Designing an antibody Fv against a DUF2218 protein

The target is a DUF2218 domain-containing protein from Maritalea, possibly a single domain of it.

Target sequence: MKRSTAIFKTEKGERYLGQLVKHFAHKIDAAYEGDKGYIKFEFGTVNLNADHQGLNMLIDALDQEALDRTKKVTENHLVRFAFREELESLDWEDFSFNA

Starting Fv, with each chain numbered sequentially: VH: QVQLVQSGAEVKKPGSSVKVSCKASGGTLNNLGVGWVRQAPGQGLEWVGSVNPVFQVANYARKFQGRVTITADKSSNIAYMELTSLRFEDTAVYYCARKEYNEKKKTGTRAYNYLAVWGQGTTVTVSS VL: QSALTQPPSASGSPGQSVTISCTGTYNDVKNLDYVSWYQQHAGKVPKLMIFEVKNRFSGVPDRFSGSKSGNTASLTVSGLQAEDEADYYCSSRDKTNNLAVFGGGTKLTVL

Computed backbone of the complex, before any changes:
């Protein structure tokens, strides 16, 4: 099991959370309520939390390939949605389970 | 100017536990959280671990895995490090330090383990 | 044993330049893009000097500079002054486990 986190520092975190979840929800299991949401890809799950510091993201995936794929899909869509804020990339902090 | 203020020095017996607090004042803990670093007498700096305070996901150095618990509460601006089953070699100064964003970027942070704001340190002495 | 190797000591006379190395294994080459440098005077808390290889932290004099080449990061102190006498630590992170690691430290002596 592999994990990664990122934050998009923005005042519009809840807006981007909604955009991201809505984009995927008609094809895959994805939902949000207020400042929290999730997207369950076949290859990985994204958990989202918006607060005053921005949009916080946690990815869970089975292996490194799945982790990287989930990062790429999530990041690419967020970069597109946030073009007016000049988002270019996210800085993902990776975690390895030791159990 | 954010400052990190740590709890006071502790003297502990082998086999016991210690819990060090780290409070942010003049600013906040950010979503990157704090890292914990220790330094035994006459020795170098050693990473202990950190926690993401939003998701409570912790990452510990291998030698501390199973003995350390690091938590943070953004609402109170306090982080804690608890170390159990203390040994003589755990005698050290324990520092908390806030992880930093690269503030020159408008977006997406470079969330790195580089540490700009340090607490004053907490001396833990393990002695029988 | 640290994954980042530093010489245990370095020295120079006032006004000279001294370079402190921080060498990783081949697997650490990309991790050196995140290298940072800390200064610690005796009995004091560490102070961030350089982050992301070459960026000086606020208030750090121009005479402190950082670079990297291959699997080695370097801190150069030019115009050496007495107050530069301290321990210097490099640090980076292990991308595989996302853990910070510190070099063993270098004691810089001003002669």
């Amino acid at each position: 099991m592999k994990r990664s986190t990122a934050i998009f520092k923005t005042e519009k975190g809840e807006r981007y959370l909604g955009q991201l979840v809505k984009h995927f929800a008609h094809k895959i299991d994805a939902a949000y309520e207020g400042d929290k949401g999730y997207i369950k890809f076949e290859f990985g799950t994204v958990n989202l939390n918006a607060d005053h510091q921005g949009l916080n993201m946690l990815i869970d995936a089975l292996d490194q390939e799945a982790l990287d794929r989930t990062k790429k899909v999530t990041e690419n869509h967020l970069v597109r949605f946030a073009f007016r804020e000049e988002l270019e990339s996210l800085d993902w902090e990776d975690f390895s389970f030791n159990a | 100017q954010v400052q990190l203020v740590q709890s006071g020095a502790e003297v502990k017996k082998p086999g016991s536990s210690v819990k060090v607090s780290c409070k942010a004042s003049g600013g906040t803990l950010n979503n990157l959280g704090v890292g914990w670093v220790r330094q035994a007498p006459g020795q170098g700096l050693e990473w202990v671990g950190s926690v993401n305070p939003v998701f409570q996901v912790a990452n510990y150095a291998r030698k501390f895995q199973g003995r350390v618990t690091i938590t943070a509460d953004k609402s109170s601006n306090i982080a804690y490090m608890e170390l159990t089953s203390l040994r003589f070699e755990d005698t050290a100064v324990y520092y908390c330090a806030r992880k930093e964003y690269n503030e020159k970027k408008k977006t997406g942070t470079r969330a790195y383990n580089y540490l700009a704001v340090w607490g004053q340190g907490t001396t833990v002495t393990v002695s029988s | 044993q640290s994954a980042l190797t530093q010489p245990p000591s370095a020295s120079g006379s006032p006004g000279q330049s001294v370079t402190i190395s921080c060498t990783g294994t081949y697997n650490d080459v990309k991790n050196l893009d995140y290298v940072s440098w800390y200064q610690q005077h005796a009995g004091k808390v560490p102070k961030l000097m350089i982050f992301e290889v070459k960026n000086r932290f606020s208030g750090v004099p121009d005479r402190f500079s950082g670079s990297k080449s291959g699997n080695t990061a370097s801190l150069t102190v030019s115009g050496l002054q007495a107050e530069d006498e301290a321990d210097y630590y490099c640090s980076s992170r292990d991308k595989t486990n996302n853990l910070a690691v510190f070099g063993g430290g270098t004691k810089l002596t001003v002669l």

Every structure and binding effect described here is inferred by computation, and none has been observed.

What happens with H:Asn31Thr in CDR-H1 and H:Val57Ile in CDR-H2? (H: and L: mark the binder's heavy and light chains; unprefixed residues are the target's.)

Prediction: Binding is much weaker than for the starting design. Like the asparagine, H:Thr31 touches Ile7 and hydrogen-bonds to Asp51 and Gln53, but it loses the bond to Asn56 and the packing against Gln53. H:Ile57 keeps Leu58 and Phe95 and also reaches Arg3. These modest shifts do not explain so large a drop.

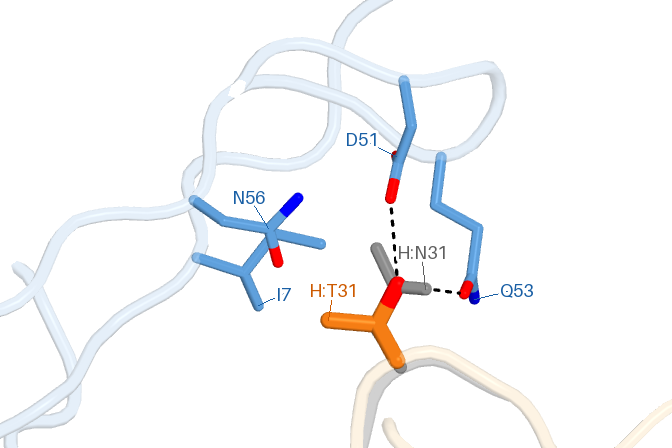
H:Asn31Thr beside Ile7, Asp51, Gln53 and Asn56, with the old side chain gray, the new one orange and the target blue. These views use one predicted model apiece and draw its polar contacts as dashes; a bond that most other predictions lack is treated as absent in the text.

How does CDR-H2 respond to H:Val54Tyr with H:Ala58Met?

Prediction: Computed affinity is far lower. H:Tyr54 keeps the valine's contacts with Asn49 and Asn56 and adds a hydrogen bond to Asn49, while H:Met58 only grazes Phe95 and Ser96. However, H:Phe55 trades Asn49 for Thr5, and the salt bridge from H:Lys74 to Asp51 breaks. The added bulk may displace its neighbors along the target's strands.

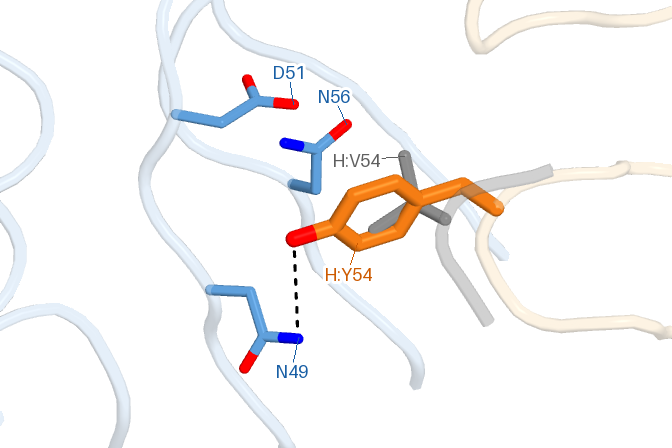
H:Val54Tyr with Asn49, Asp51 and Asn56.

What do H:Thr109Leu and H:Asn113Trp do in CDR-H3?

Prediction: The design is inferior by the score. H:Thr109 rested against Ile7, whereas the leucine merely brushes Glu88 and Ser89. The tryptophan exchanges a faint contact with Glu93 for one with Asp91. H:Tyr101 also leaves Ile7, so the extra hydrophobic surface seems to cover less of this nonpolar strand residue.

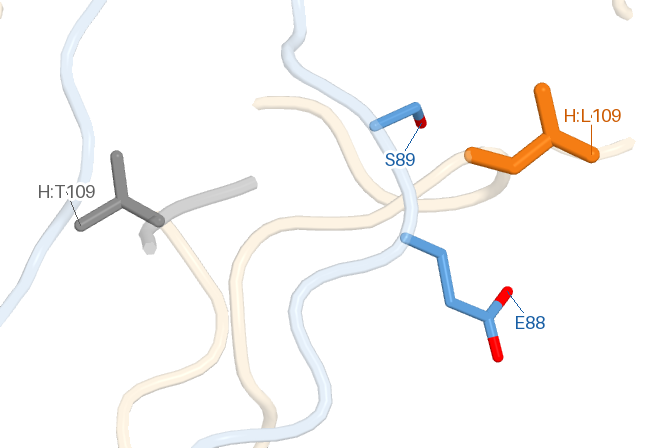
H:Thr109Leu near Glu88 and Ser89, with the old binder laid onto the new pose.

What about H:Lys106Ile in CDR-H3 with L:Thr96Ser in CDR-L3?

Prediction: Modelled binding is weaker. The lysine barely met Lys9, and the isoleucine barely meets Glu85 and Glu86, acidic partners with little to offer a hydrocarbon. Neither version of L:96 holds a steady contact. The cost may be indirect, since H:Asn31 loses a hydrogen bond to Gln53, although it gains packing against Asn56.

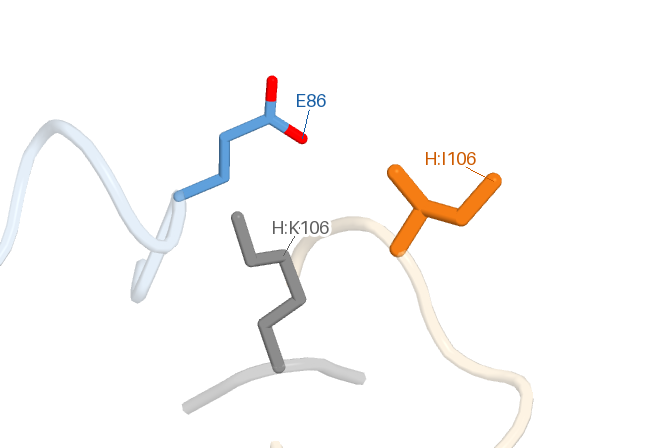
H:Lys106Ile near Glu86, with the old binder laid onto the new pose.

Where do H:Tyr101Arg in CDR-H3 and L:Asn98Leu in CDR-L3 lead?

Prediction: They lower the predicted affinity. The tyrosine lay against Ile7 and hydrogen-bonded to Gln53; arginine replaces both contacts with a bond to the Ile7 backbone. L:Leu98 keeps Glu93 but lets go of Asp94. A flexible, charged side chain is plausibly a poorer cover for Ile7 than a ring.

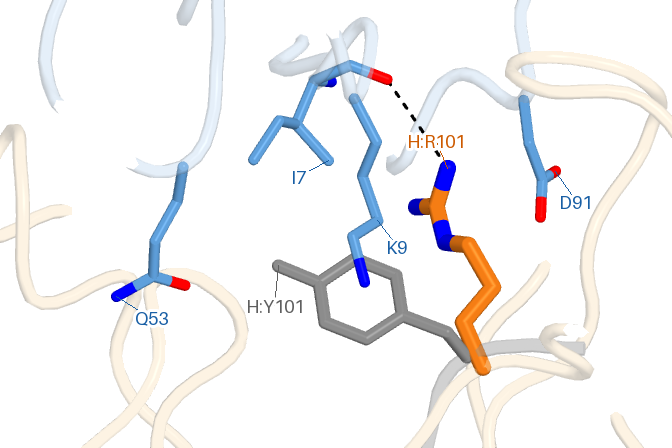
H:Tyr101Arg with Ile7, Lys9, Gln53 and Asp91.

How does H:Asn31Phe fare together with L:Asn98Asp?

Prediction: Expected binding is weaker. Phenylalanine still packs against Ile7 and Gln53 and keeps the backbone bond to Gln53, but it cannot make the asparagine's side-chain hydrogen bonds. L:Asp98 bonds to the Asp94 backbone while placing one negative charge near another. The H:Lys74 salt bridge also disappears. Lost polar pairing and repulsion could both contribute.

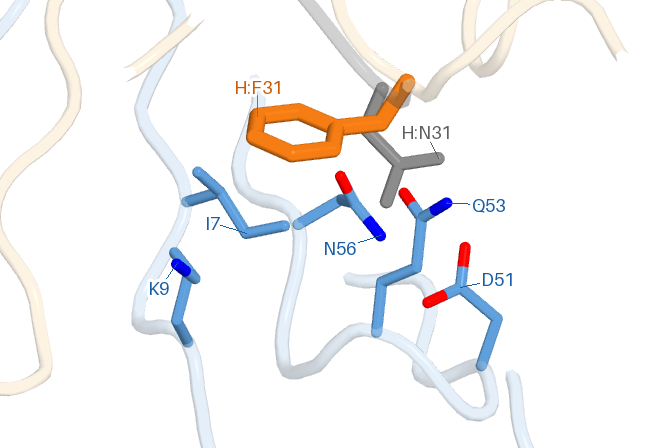
H:Asn31Phe among Ile7, Lys9, Asp51, Gln53 and Asn56.

What follows from H:Ala116Gly in CDR-H3 and L:Thr96Asn?

Prediction: Computed affinity is higher, and both substitutions enter the working design. H:116 has no steady target contact before or after. L:Asn96 lightly touches Asp94 and Ser96, where threonine held nothing steadily, and H:Thr107 loses Glu85. The contacts hardly account for the gain; a change in loop shape is one possibility.

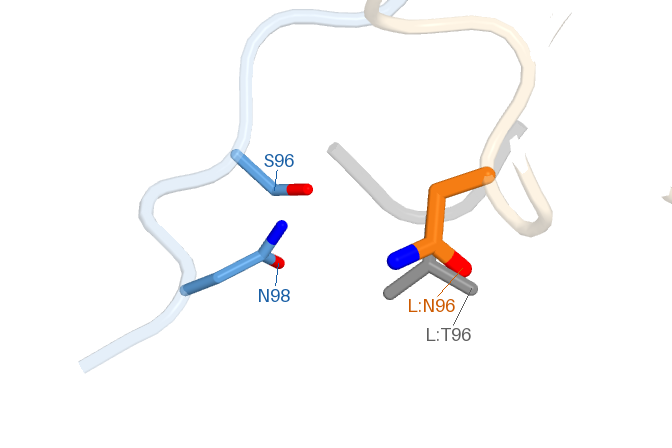
L:Thr96Asn near the target's Ser96 and Asn98.

On this background, what is the effect of H:Ala111Leu in CDR-H3 and L:Asn97Thr in CDR-L3?

Prediction: The result is inferior by the score. H:111 loses its slight contact with Asp91, and L:97 stops brushing Glu93. H:Thr109 now meets Asp91, but the salt bridge from L:Arg93 to that aspartate is gone. Packing may be poor compensation for a charge pair on this acidic loop.

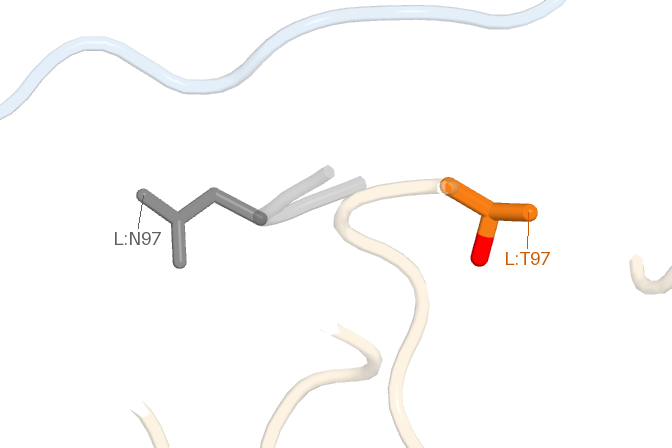
L:Asn97Thr, with the old binder laid onto the new pose and no target residue close enough to draw.

What do H:Tyr101Gln and L:Asn98Arg bring?

Prediction: Modelled affinity is lower. In the working design the tyrosine touches Ile7 and Lys9 and bonds to Gln53; glutamine retains only Lys9. L:Arg98 gives up the asparagine's contact with Asp94 and just skims Trp92. A positive charge near an acidic loop does not guarantee a salt bridge, and none forms here.

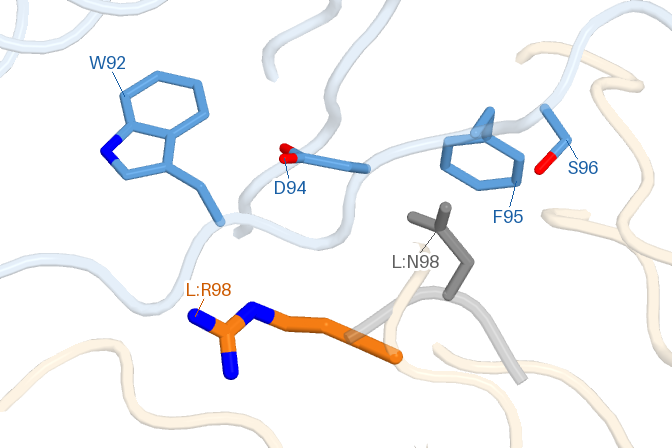
L:Asn98Arg with Trp92, Asp94, Phe95 and Ser96.

What happens when H:Asn31Ser accompanies H:Tyr101Phe?

Prediction: Binding is computed to be stronger, and the working design takes both. Serine hydrogen-bonds to Asp51 and Gln53 and preserves the backbone bond to Gln53, though the bond to Asn56 goes. Phenylalanine lacks the tyrosine's hydrogen bond but packs against Ile7, Lys9 and Gln53. The ring thus appears to matter more than its hydroxyl, although neither substitution can be credited alone.

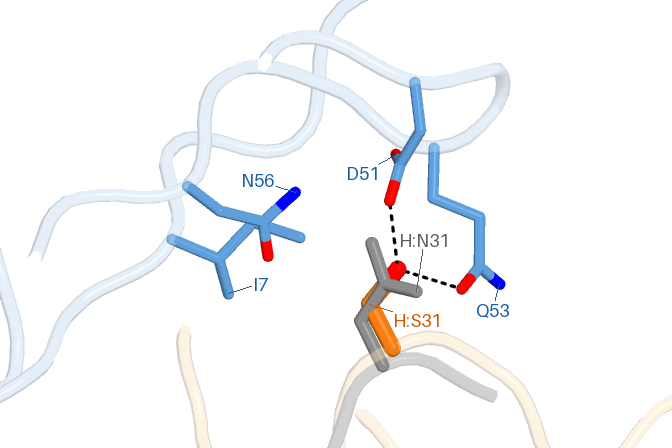
H:Asn31Ser beside Ile7, Asp51, Gln53 and Asn56.

How do H:Val57Tyr and H:Lys106Leu compare with that design?

Prediction: They are far inferior by the score. The valine sat against Leu58 and Phe95. Tyrosine keeps Phe95 but leaves Leu58 for Arg3 and Thr5, and H:Leu106 adds only a glancing contact with Lys9. This hydrophobic patch may suit a compact side chain, which would also fit the earlier isoleucine result.

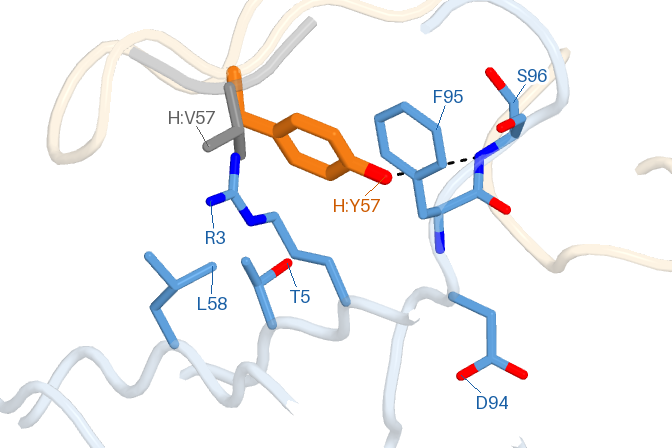
H:Val57Tyr with Arg3, Thr5, Leu58, Asp94, Phe95 and Ser96.

What comes of H:Ser50Asn in CDR-H2 with H:Phe101Trp?

Prediction: Expected affinity is about the same, so the working design stands. H:Asn50 turns a faint contact with Glu93 into a hydrogen bond, and tryptophan covers Ile7, Lys9 and Gln53 as phenylalanine did. H:Thr107 loses Phe8. A larger aromatic seems tolerated at H:101, unless opposing effects cancel.

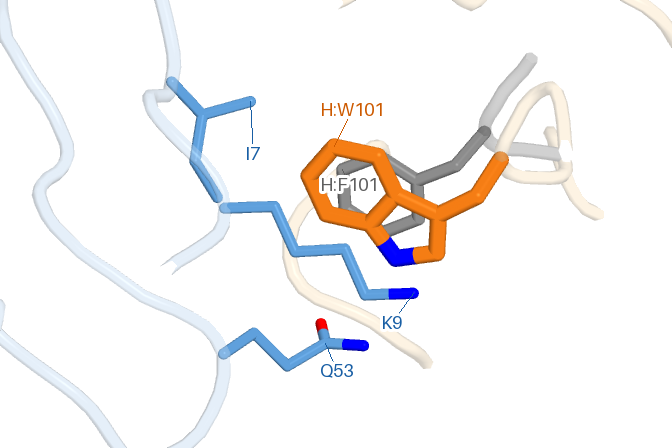
H:Phe101Trp against Ile7, Lys9 and Gln53.

And H:Ser31Gln, paired with H:Gly108Tyr in CDR-H3?

Prediction: Computed binding is much weaker. Glutamine packs against Ile7, Asp51 and Gln53 and bonds to Asp51, but the side-chain and backbone bonds to Gln53 both vanish. H:Tyr108 reaches Leu87, where glycine only grazed Lys9, and H:Thr107 leaves Phe8. The longer side chain may push CDR-H1 out of position, or CDR-H3 may need glycine's flexibility.

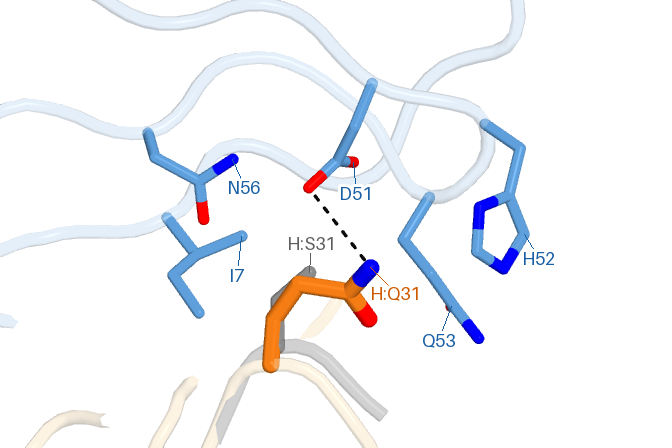
H:Ser31Gln among Ile7, Asp51, His52, Gln53 and Asn56.

What is the effect of H:Asn30Ser in CDR-H1 with H:Val54Gln?

Prediction: The pair lowers predicted affinity. H:30 scarcely touches Gln53 in either form. H:Gln54 gains a hydrogen bond to Asp51 and stays against Asn56 but loses Asn49. As with tyrosine here, an added hydrogen bond accompanies a poorer design, suggesting that valine's compact fit matters more.

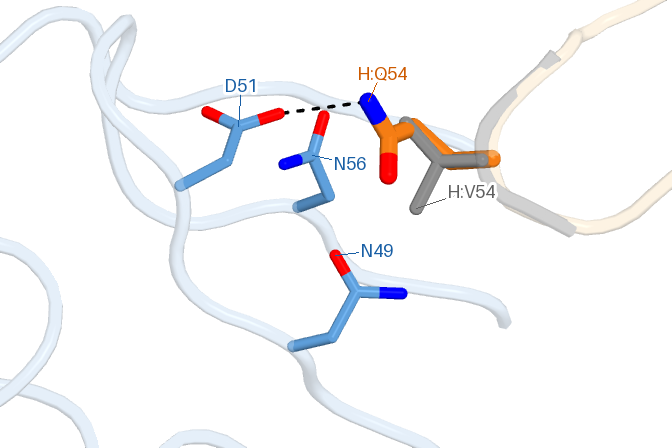
H:Val54Gln with Asn49, Asp51 and Asn56.

What do H:Thr28Gly and H:Leu29Phe do in CDR-H1?

Prediction: The design is superior by the score, and both are carried forward. Neither position steadily contacts the target, before or after. Elsewhere, H:Asn59 gains hydrogen bonds to Glu93 and the Ser96 backbone, and the framework residue H:Arg62 settles against Phe97. A reshaped CDR-H1 may adjust how the whole heavy chain sits.

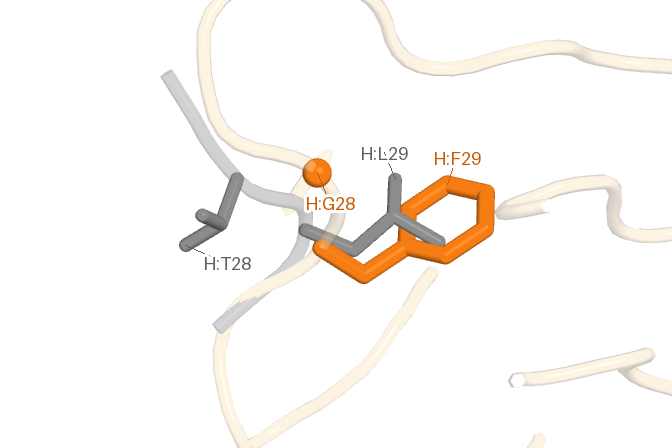
H:Thr28Gly and H:Leu29Phe, with no target residue close enough to draw.

What about L:Val53Ala in CDR-L2 alongside L:Asn97Thr?

Prediction: Modelled binding is weaker. L:53 has no steady contact either way. L:97 shifts its light contacts from Trp92, Glu93 and Asp94 to Asp94 and Ser96, and H:Arg62 loses Phe97. Both designs containing L:Thr97 fall behind, which hints that asparagine suits this spot, though the substitution never appears alone.

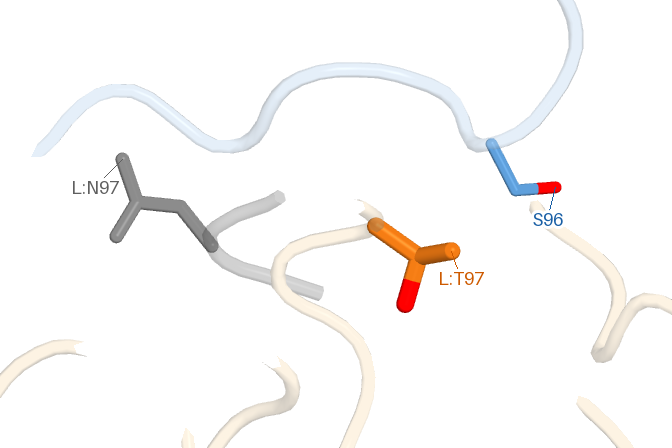
L:Asn97Thr near Ser96, with the old binder laid onto the new pose.

How does H:Leu32Trp in CDR-H1 behave with H:Asn52Ser in CDR-H2?

Prediction: Expected affinity is far lower. The leucine barely reached Ile7, while tryptophan packs against Ile7, Lys9 and Gln53, the surface H:Phe101 occupied. That phenylalanine loses Ile7 and Gln53, and H:52 loses a slight contact with Thr5. The two rings appear to compete for one site.

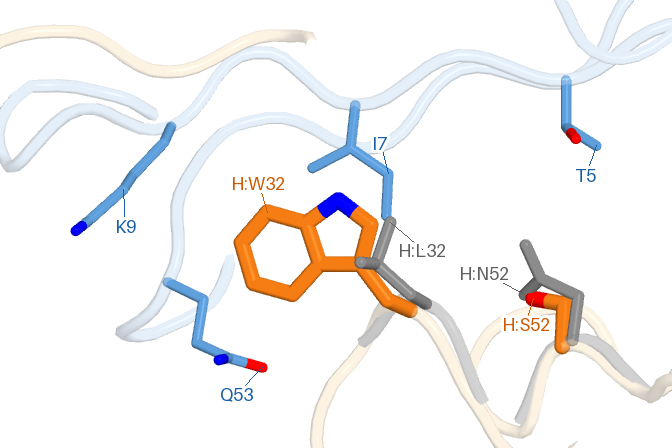
H:Leu32Trp and H:Asn52Ser with Thr5, Ile7, Lys9 and Gln53.

What results from H:Val57Asp with H:Phe101Arg?

Prediction: Computed binding is far weaker. The complex cannot be modelled with confidence, so no new contacts can be assigned. Valine previously met Phe95, and phenylalanine covered Ile7, Lys9 and Gln53. Putting charges at both hydrophobic contacts plausibly undermines the interface.

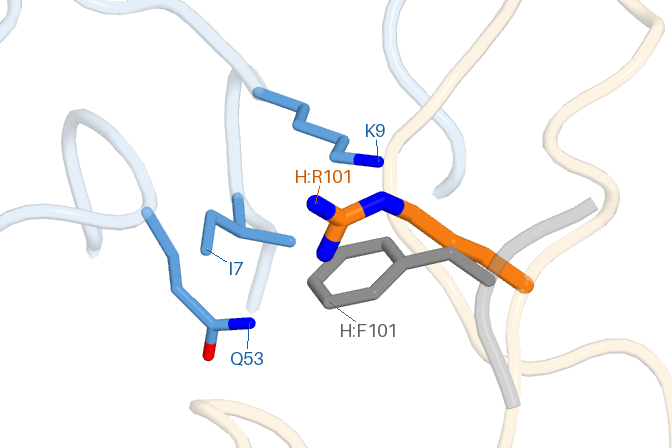
H:Phe101Arg with Ile7, Lys9 and Gln53, the variant laid onto the earlier design's pose.

The best design overall carries H:Thr28Gly, H:Leu29Phe, H:Asn31Ser, H:Tyr101Phe, H:Ala116Gly and L:Thr96Asn. Its predicted binding is far stronger than at the start, and its interface is modelled with confidence.

Final sequence: VH: QVQLVQSGAEVKKPGSSVKVSCKASGGGFNSLGVGWVRQAPGQGLEWVGSVNPVFQVANYARKFQGRVTITADKSSNIAYMELTSLRFEDTAVYYCARKEFNEKKKTGTRAYNYLGVWGQGTTVTVSS VL: QSALTQPPSASGSPGQSVTISCTGTYNDVKNLDYVSWYQQHAGKVPKLMIFEVKNRFSGVPDRFSGSKSGNTASLTVSGLQAEDEADYYCSSRDKNNNLAVFGGGTKLTVL

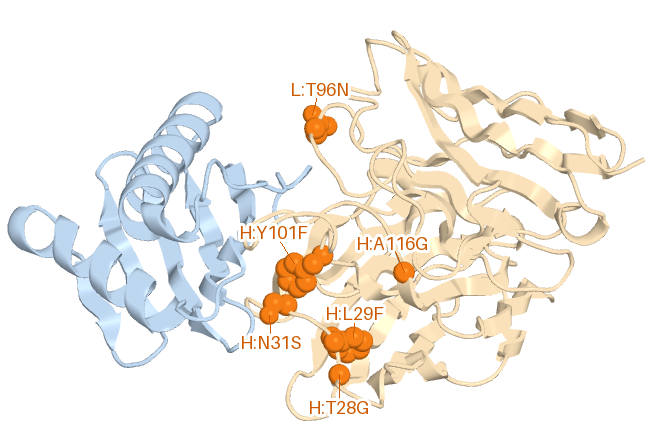
The final complex, target pale blue and binder pale orange, with side chains that differ from the start as orange spheres.

What, then, does this target want? The predictions favor a small hydrogen-bonding residue at H:31 for Asp51 and Gln53, with serine preferred, and an aromatic ring at H:101 over Ile7, Lys9 and Gln53. They favor compact valines at H:54, against Asn49 and Asn56, and at H:57, against Phe95. Between them, H:Phe55 spans Asn47, Asn49 and Asn56 through Leu58.

Along the target's acidic loop, the best model pairs H:Lys99 with Glu93 and L:Arg93 with Asp91. H:Asn59 supplies hydrogen bonds, while H:Arg62 and H:Gln65 lie against Phe97. Glycines at H:28 and H:116, with H:Phe29 and L:Asn96, belong to favored pairs despite making little or no direct contact.

The predictions disfavor extra bulk at H:31, H:54 and H:57, a second ring competing with H:101, charges at the hydrophobic contacts, and an acid beside Asp94. Because the substitutions come in pairs, each of these single-position preferences remains an inference.